Mutating a minibinder against the amidohydrolase PncC

The target is nicotinamide-nucleotide amidohydrolase PncC from Pseudomonadota: MNDLVREVTGSLHALHLQIATAESCTGGLIAGLLTDLPGSSQWFERGFVTYSNLAKEEMLGIDSKLIQMHGAVSEPVAEAMALGALKYSVAEVSLAVTGIAGPEGGSVAKPVGTVCFAWAIRGLPVVSAQNHFAHASREKVRQLACTRALEGVLSLLKSFSSSHS

The starting design is a 75-residue minibinder: HPSRAERRQSPADRAERRENLAEIRALMAVPGISPARRIIVRRLVRGARESGQLPLLRHAVLLLRQEVAEIEAAQ

Structure prediction before any mutation:
């Protein structure tokens, strides 16, 4: 984790980009990781902790019909969260995480350990993914979600950097 | 290639840099460009000056063109 955080924050810093986070099941842990090192205001712009559907609607401007149609744990809602984090900030980059950390809240279609992610660079198409962290505790699901979210940021930044040659 | 040493720019890169900066100046003069967009664009231009990375200038142009298109569509 420490090496991944250093790589993500170092890349943001070298590119002169700031990130905003939209977190649900991770409860602010990703924002905490991104602000762990001194000077973090150089790469961390703001964080949104949208732990309820109403918070997603009010803080990130997500259409309640989207949540009704797909559920809060879905790629469409994760994408809307990432775009909302850009809309309500001045960050160039955003990440979003929404999932079922458990031990309750799962279903057959979306079992405990289902987590959806989205990543965006302002003005570019949003990217999303879904993972299933099978047979993991609540604590482990949240830790794996933080890792996956940060790995996705790194991949996005590498693609952005390579486009300038 | 984030270091300043990597800024040994080709003539084509210098020309593109000049063209992007000129377009940024012209688009920033459009009435209605939001304060948030000005903050973002200025950060990108500063980053490009310090690192020499053309993608930062290309991105600033993209963002400004998108906002100008939105301003014009709302009128």
């Amino acid at each position: 984790m420490n090496d991944l955080v250093r790589e993500v924050t170092g890349s943001l810093h070298a590119l002169h980009l700031q990130i905003a986070t939209a977190e649900s099941c991770t409860g602010g842990l990703i924002a905490g990781l991104l602000t762990d090192l001194p000077g973090s205001s150089q790469w961390f712009e703001r964080g949104f902790v949208t732990y309820s559907n109403l918070a997603k609607e009010e803080m990130l401007g997500i259409d309640s019909k989207l949540i009704q149609m797909h559920g809060a744990v879905s790629e469409p809602v994760a994408e809307a969260m990432a775009l909302g984090a850009l809309k309500y900030s001045v960050a160039e980059v955003s990440l979003a995480v929404t999932g079922i950390a458990g031990p309750e809240g799962g279903s057959v279609a979306k079992p405990v350990g289902t987590v959806c992610f989205a990543w965006a660079i302002r003005g570019l198409p949003v990217v999303s993914a879904q993972n299933h962290f099978a047979h993991a505790s609540r604590e482990k699901v949240r830790q794996l979600a933080c890792t996956r979210a940060l790995e996705g940021v790194l991949s996005l930044l590498k693609s952005f950097s390579s486009s300038h040659s | 290639h984030p270091s300043r040493a990597e800024r040994r720019q080709s003539p084509a890169d210098r020309a593109e840099r000049r063209e992007n900066l000129a377009e940024i100046r012209a688009l920033m003069a459009v009435p209605g460009i939001s304060p948030a967009r000005r903050i973002i664009v200025r950060r990108l231009v500063r980053g490009a000056r310090e690192s020499g990375q053309l993608p930062l200038l290309r991105h600033a142009v993209l963002l400004l063109r998108q906002e100008v298109a939105e301003i014009e569509a709302a009128q």

All structures and binding effects here are computed, and only experiments could confirm them.

1. Problem: What does His1Gly/Pro55Glu do to the starting design? Solution: Predicted binding is reduced, so the starting design remains the incumbent, the best so far. Binder position 1, in a loop, makes no steady target contact with either residue. In helix 4, Glu55 rests against target His164 as proline does, but binder Gln66 loses its packing against target Gly123. Position 55 is the likelier cause, although the two mutations are not tested separately.

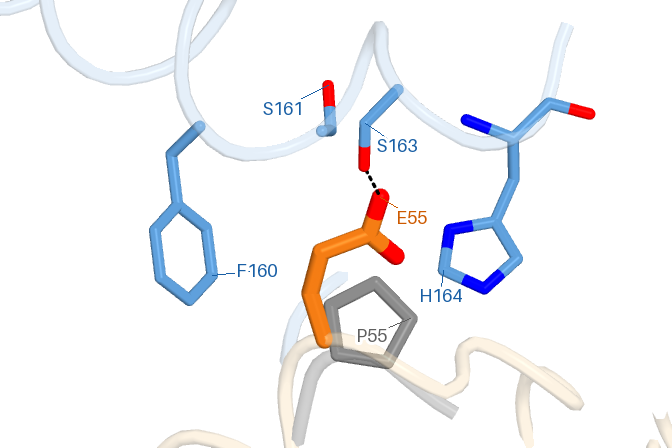
Pro55Glu, with the old side chain in gray, the new one in orange, and target Phe160, Ser161, Ser163 and His164 in blue. The close-ups each come from a single predicted structure, whose polar contacts are dashed; the text follows the consensus of the predictions, so the two can differ.

2. Problem: How does Arg37Met, in helix 3, affect the binder? Solution: This variant is predicted to bind more tightly and becomes the incumbent, so Met37 is carried forward. Binder Arg37 holds a positive charge close to target Arg122, whereas the neutral methionine has no steady target contact. The benefit therefore probably comes from relieving repulsion. Elsewhere, binder Leu62 gains contact with target Leu124, while binder Ile40 and Gln66 stop packing against target Glu92 and Gly123, respectively.

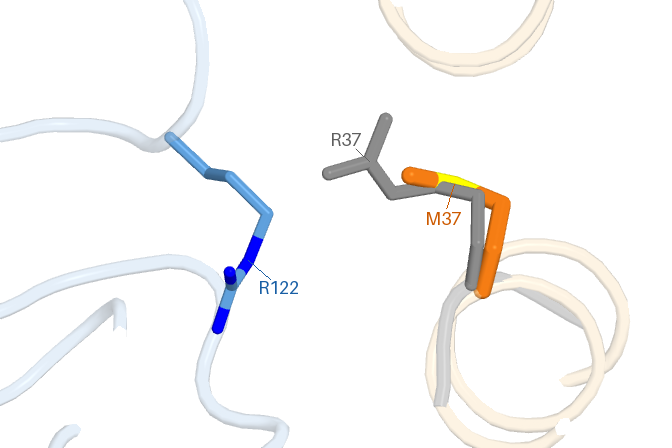
Arg37Met, shown with target Arg122.

3. Problem: What follows when Glu50Lys reverses a charge in helix 3? Solution: Predicted binding is essentially unchanged, and the incumbent keeps Glu50. Both side chains lie against target His16. Each has a flexible hydrocarbon stem beneath its charged tip, which may be why this contact accepts either sign of charge.

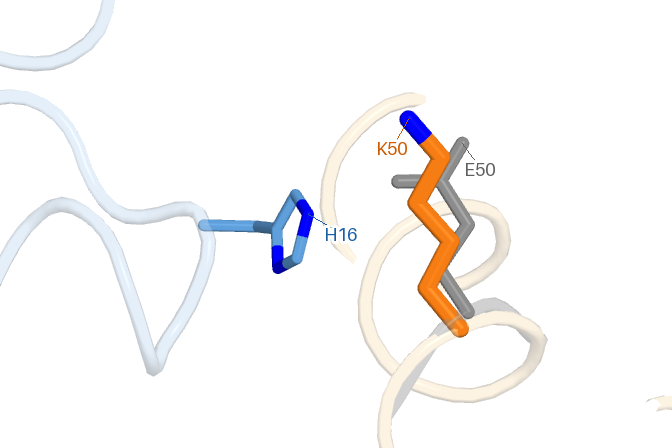
Glu50Lys beside target His16.

4. Problem: What is the effect of Ile39Trp in helix 3? Solution: The variant is predicted to bind more weakly and is set aside. Tryptophan keeps the isoleucine's contact with target Val90. One turn along the helix, however, binder Arg43 loses its hydrogen bonds to target Gln18 and the Val90 backbone, along with its packing against target Glu92. The bulky ring seems to disturb a neighbor's polar contacts without finding new partners of its own.

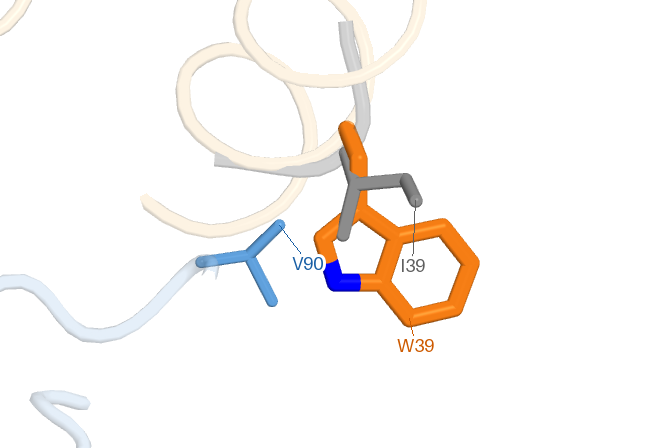
Ile39Trp, shown with target Val90.

5. Problem: How does the design fare with Leu44Tyr, also in helix 3? Solution: The mutation is predicted to be highly damaging, and Leu44 stays. Leucine only grazes target Leu17 and Glu92, while tyrosine packs against both. Yet three helix 4 contacts disappear: binder Pro55 with target Phe160, binder Arg58 with target His164, and binder Leu62 with target Leu124. The larger side chain may act as a wedge, gaining local contact at the expense of the neighboring helix.

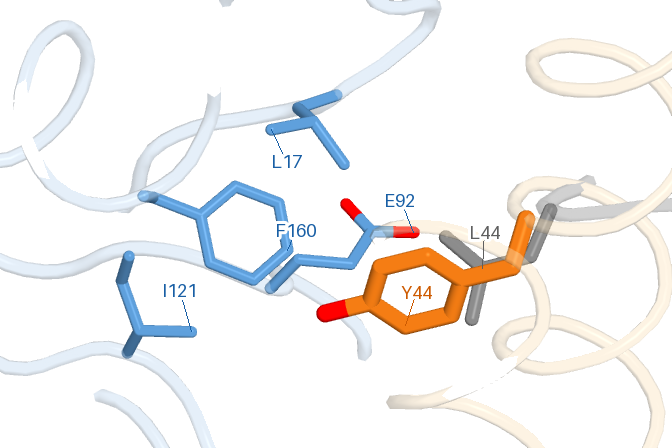
Leu44Tyr among target Leu17, Glu92, Ile121 and Phe160.

6. Problem: What happens with Arg43Gln in helix 3? Solution: Predicted binding is reduced, and the incumbent stands. Binder Arg43 forms a salt bridge with target Glu92, hydrogen bonds to target Gln18 and the Val90 backbone, and packs against Gln18 and Glu92. The shorter, neutral glutamine retains only the hydrogen bond to Gln18, and this thinner network plausibly explains the result. Binder Pro55 and Leu62 also lose their respective contacts with target Phe160 and Leu124.

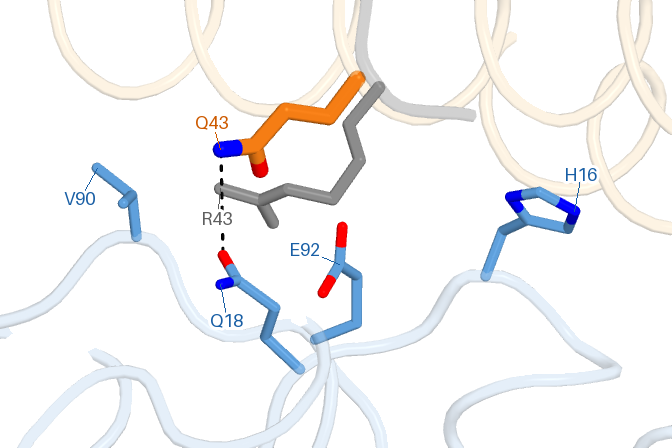
Arg43Gln with target His16, Gln18, Val90 and Glu92.

7. Problem: What does Arg43His do at the same position? Solution: It is predicted to be tolerated, with no clear gain, so Arg43 is retained. Histidine lacks the salt bridge and the arginine's bonds to target Gln18 and Val90, but it lies against Gln18 and hydrogen bonds to target Glu92. Binder Leu44 and Gln66 also gain packing against target Glu92 and Gly123, respectively. Compared with glutamine, this suggests that engaging both Gln18 and Glu92 matters more than a full positive charge.

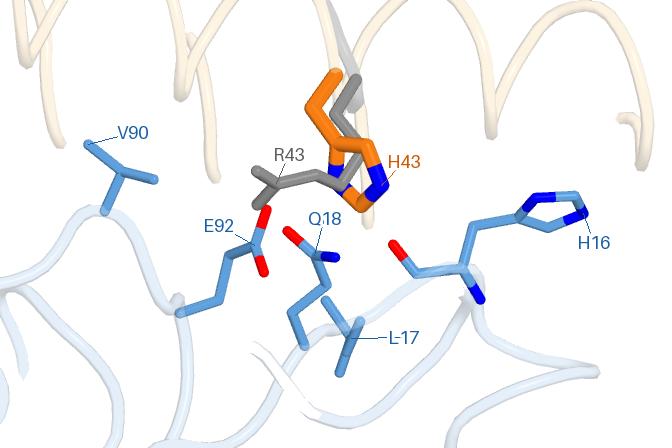
Arg43His with target His16, Leu17, Gln18, Val90 and Glu92.

8. Problem: How does Leu62Val, in helix 4, compare with the incumbent? Solution: It is predicted to bind more weakly and is not kept. Leucine reaches target Leu124, whereas valine has no steady partner on the target. Valine is still hydrophobic, but it is shorter and generally less suited to a helix, and either property could contribute.

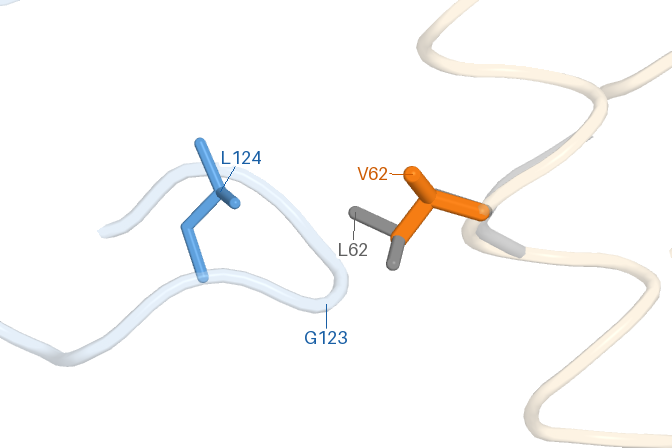
Leu62Val, shown with target Gly123 and Leu124.

9. Problem: What comes of Leu56Arg in helix 4? Solution: Predicted binding is greatly reduced, so the incumbent is unchanged. Binder Leu56 sits against the hydrophobic target residues Leu15 and Phe160. Arginine still touches Leu15 and adds a hydrogen bond to its backbone, but loses Phe160. Binder Pro55 also loses Phe160, and binder Arg58 no longer packs against target His164. The new hydrogen bond apparently cannot pay for placing a charge on this nonpolar patch.

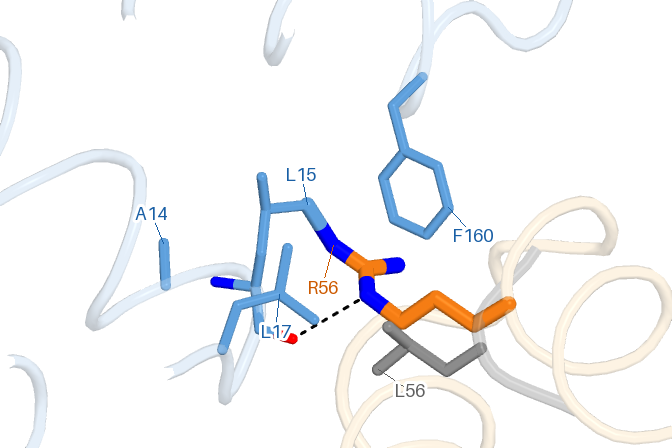
Leu56Arg with target Ala14, Leu15, Leu17 and Phe160.

10. Problem: And what does Leu56Ala do there? Solution: This mutation is predicted to be damaging, and Leu56 stays. Alanine holds neither target Leu15 nor Phe160, and a new contact between binder Ile40 and target Glu92 does not make up the difference. The penalty is smaller than with arginine, suggesting that leaving this patch uncovered costs less than introducing a long, charged side chain.

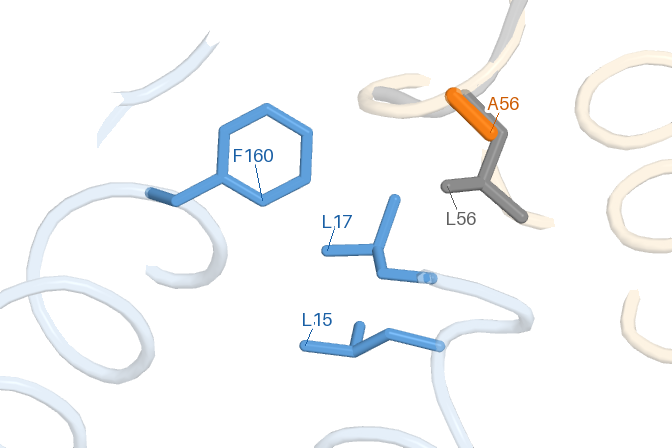
Leu56Ala with target Leu15, Leu17 and Phe160.

11. Problem: How does the binder respond to His59Lys in helix 4? Solution: It is predicted to bind far more weakly, and the mutation is dropped. Binder His59 nestles against target Ile121, Leu124 and Phe160 while hydrogen bonding to the backbone of target Arg122. The lysine variant cannot be placed reliably on the target, so its contacts are unknown. A flexible, charged chain is probably a poor substitute for a ring in these largely hydrophobic surroundings.

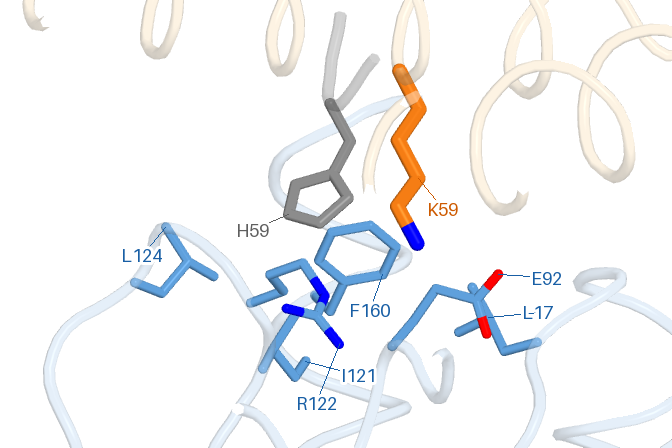
His59Lys, with target residues including Ile121, Arg122, Leu124 and Phe160.

12. Problem: What is the result of Ala36Phe/Ile40Arg, both in helix 3? Solution: The pair is predicted to be severely damaging, and neither mutation is kept. In the incumbent, Ala36 just brushes target Val90, and Ile40 packs against target Val90 and Arg122. The modelled complex of the variant is too uncertain to assign contacts. Arginine could be repelled by Arg122, and phenylalanine could crowd Val90, but their effects cannot be separated.

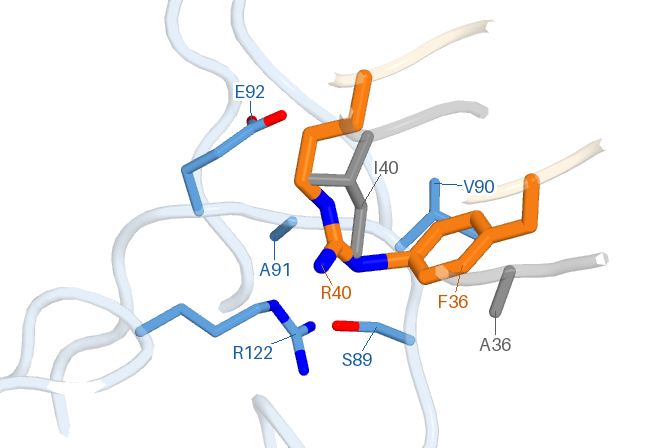
Ala36Phe/Ile40Arg with target Ser89, Val90, Ala91, Glu92 and Arg122.

13. Problem: What does Ile39Ala/Leu56Glu do across helices 3 and 4? Solution: Predicted binding is sharply reduced, leaving the incumbent in place. The original Ile39 covers target Val90, and Leu56 covers target Leu15 and Phe160. No dependable binding arrangement emerges for the variant. A penalty for charge at position 56 would agree with Leu56Arg, although shortening the side chain at position 39 may also contribute.

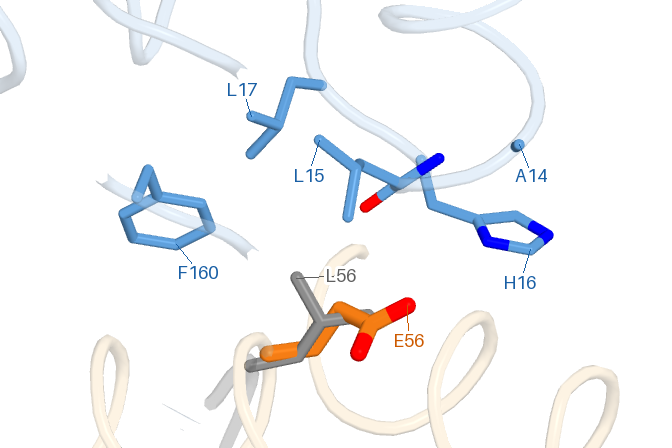
Leu56Glu with target Ala14, Leu15, His16, Leu17 and Phe160.

14. Problem: How does Ile40Val, in helix 3, fare? Solution: Predicted binding is about the same, and the incumbent keeps Ile40. Valine preserves the contacts with target Val90 and Arg122 and adds one with target Glu92, so a slightly smaller branched hydrophobic residue appears sufficient. Binder Pro55 and Leu62 lose their contacts with target Phe160 and Leu124, respectively, a reminder that a lost contact need not worsen the overall prediction.

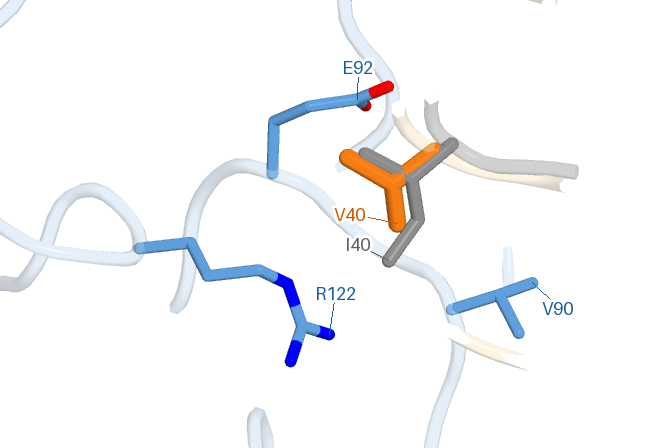
Ile40Val beside target Val90, Glu92 and Arg122.

15. Problem: What happens when helix 4 carries Arg58Leu/Leu62Asp? Solution: The variant is predicted to bind more weakly and is set aside. Binder Arg58 lies against target His164 and hydrogen bonds to its backbone, while binder Leu62 touches target Leu124; neither replacement makes a steady contact. Binder Glu50 and Pro55 also lose target His16 and Phe160, respectively, though binder Ile40 gains target Glu92. A leucine side chain cannot donate a hydrogen bond, and aspartate is ill suited to a nonpolar partner, so either mutation could be responsible.

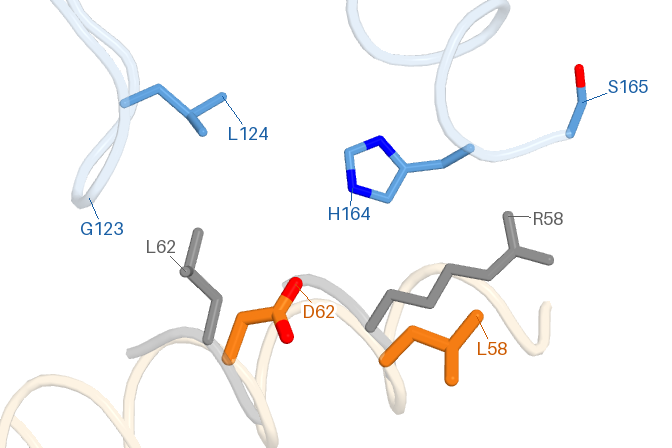
Arg58Leu/Leu62Asp with target Gly123, Leu124, His164 and Ser165.

16. Problem: What is the effect of Gln53Met/His59Tyr, in a loop and helix 4, respectively? Solution: The pair is predicted to be advantageous, and this variant becomes the incumbent. Binder Gln53 only skims target Leu15, and methionine touches target Ala14 and Leu15 just as lightly. Tyr59 keeps the histidine's contacts with target Ile121 and Phe160 and its hydrogen bond to the Arg122 backbone, while exchanging target Leu124 for Glu92. Binder Ile40, Leu56 and Gln66 gain packing against target Glu92, His16 and Gly123, respectively. Meanwhile, binder Pro55 and Leu56 lose Phe160, and binder Arg43 stops packing against Glu92 but keeps the salt bridge. A larger ring that can still hydrogen bond may suit this site, but neither mutation is tested alone, so the credit belongs to the pair.

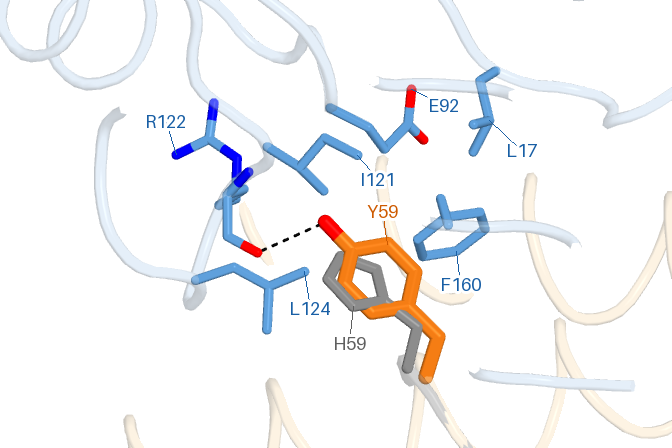
His59Tyr among target Leu17, Glu92, Ile121, Arg122, Leu124 and Phe160.

The best design overall carries Arg37Met/Gln53Met/His59Tyr, has a confidently modelled interface, and is predicted to bind far more tightly than the starting design: HPSRAERRQSPADRAERRENLAEIRALMAVPGISPAMRIIVRRLVRGARESGMLPLLRYAVLLLRQEVAEIEAAQ

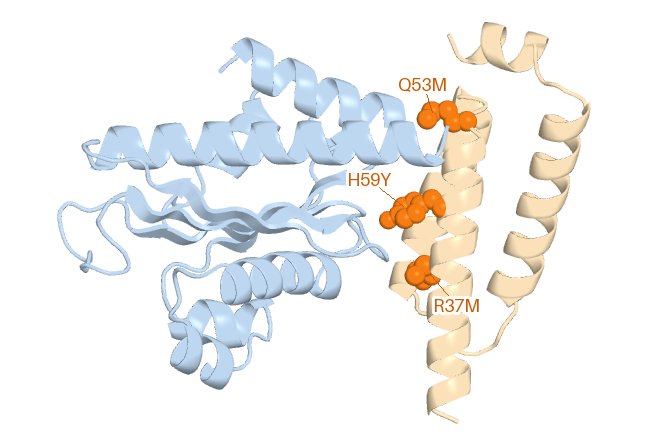
The whole final complex, with the target in pale blue, the binder in pale orange, and side chains that differ from the start as orange spheres.

The predictions favor a binder that meets PncC with helices 3 and 4, combining closely fitted hydrophobic side chains with a few polar anchors. On helix 3, they favor isoleucine at 39 and isoleucine or valine at 40, against target Val90. Position 43 suits arginine or histidine, which engage both target Gln18 and Glu92, and position 37 does better with neutral methionine than with arginine near target Arg122. Position 50 accepts either charge.

On helix 4, the predictions favor leucine at 56, near target Leu15 and His16, and a hydrogen-bonding ring at 59, against target Ile121 and Phe160. In the best design that ring is tyrosine, accompanied by Met53. Leucine is preferred to valine at 62. Binder Pro55 and Arg58 hold the target's end around His164, though each is mutated only as part of a pair. Binder Leu63 and Gln66 meet target Arg122 and Gly123 but remain untested.

The predictions disfavor bulky aromatic residues at 39 and 44, a charged or very small residue at 56, lysine at 59, glutamine at 43, and probably any positive charge close to target Arg122.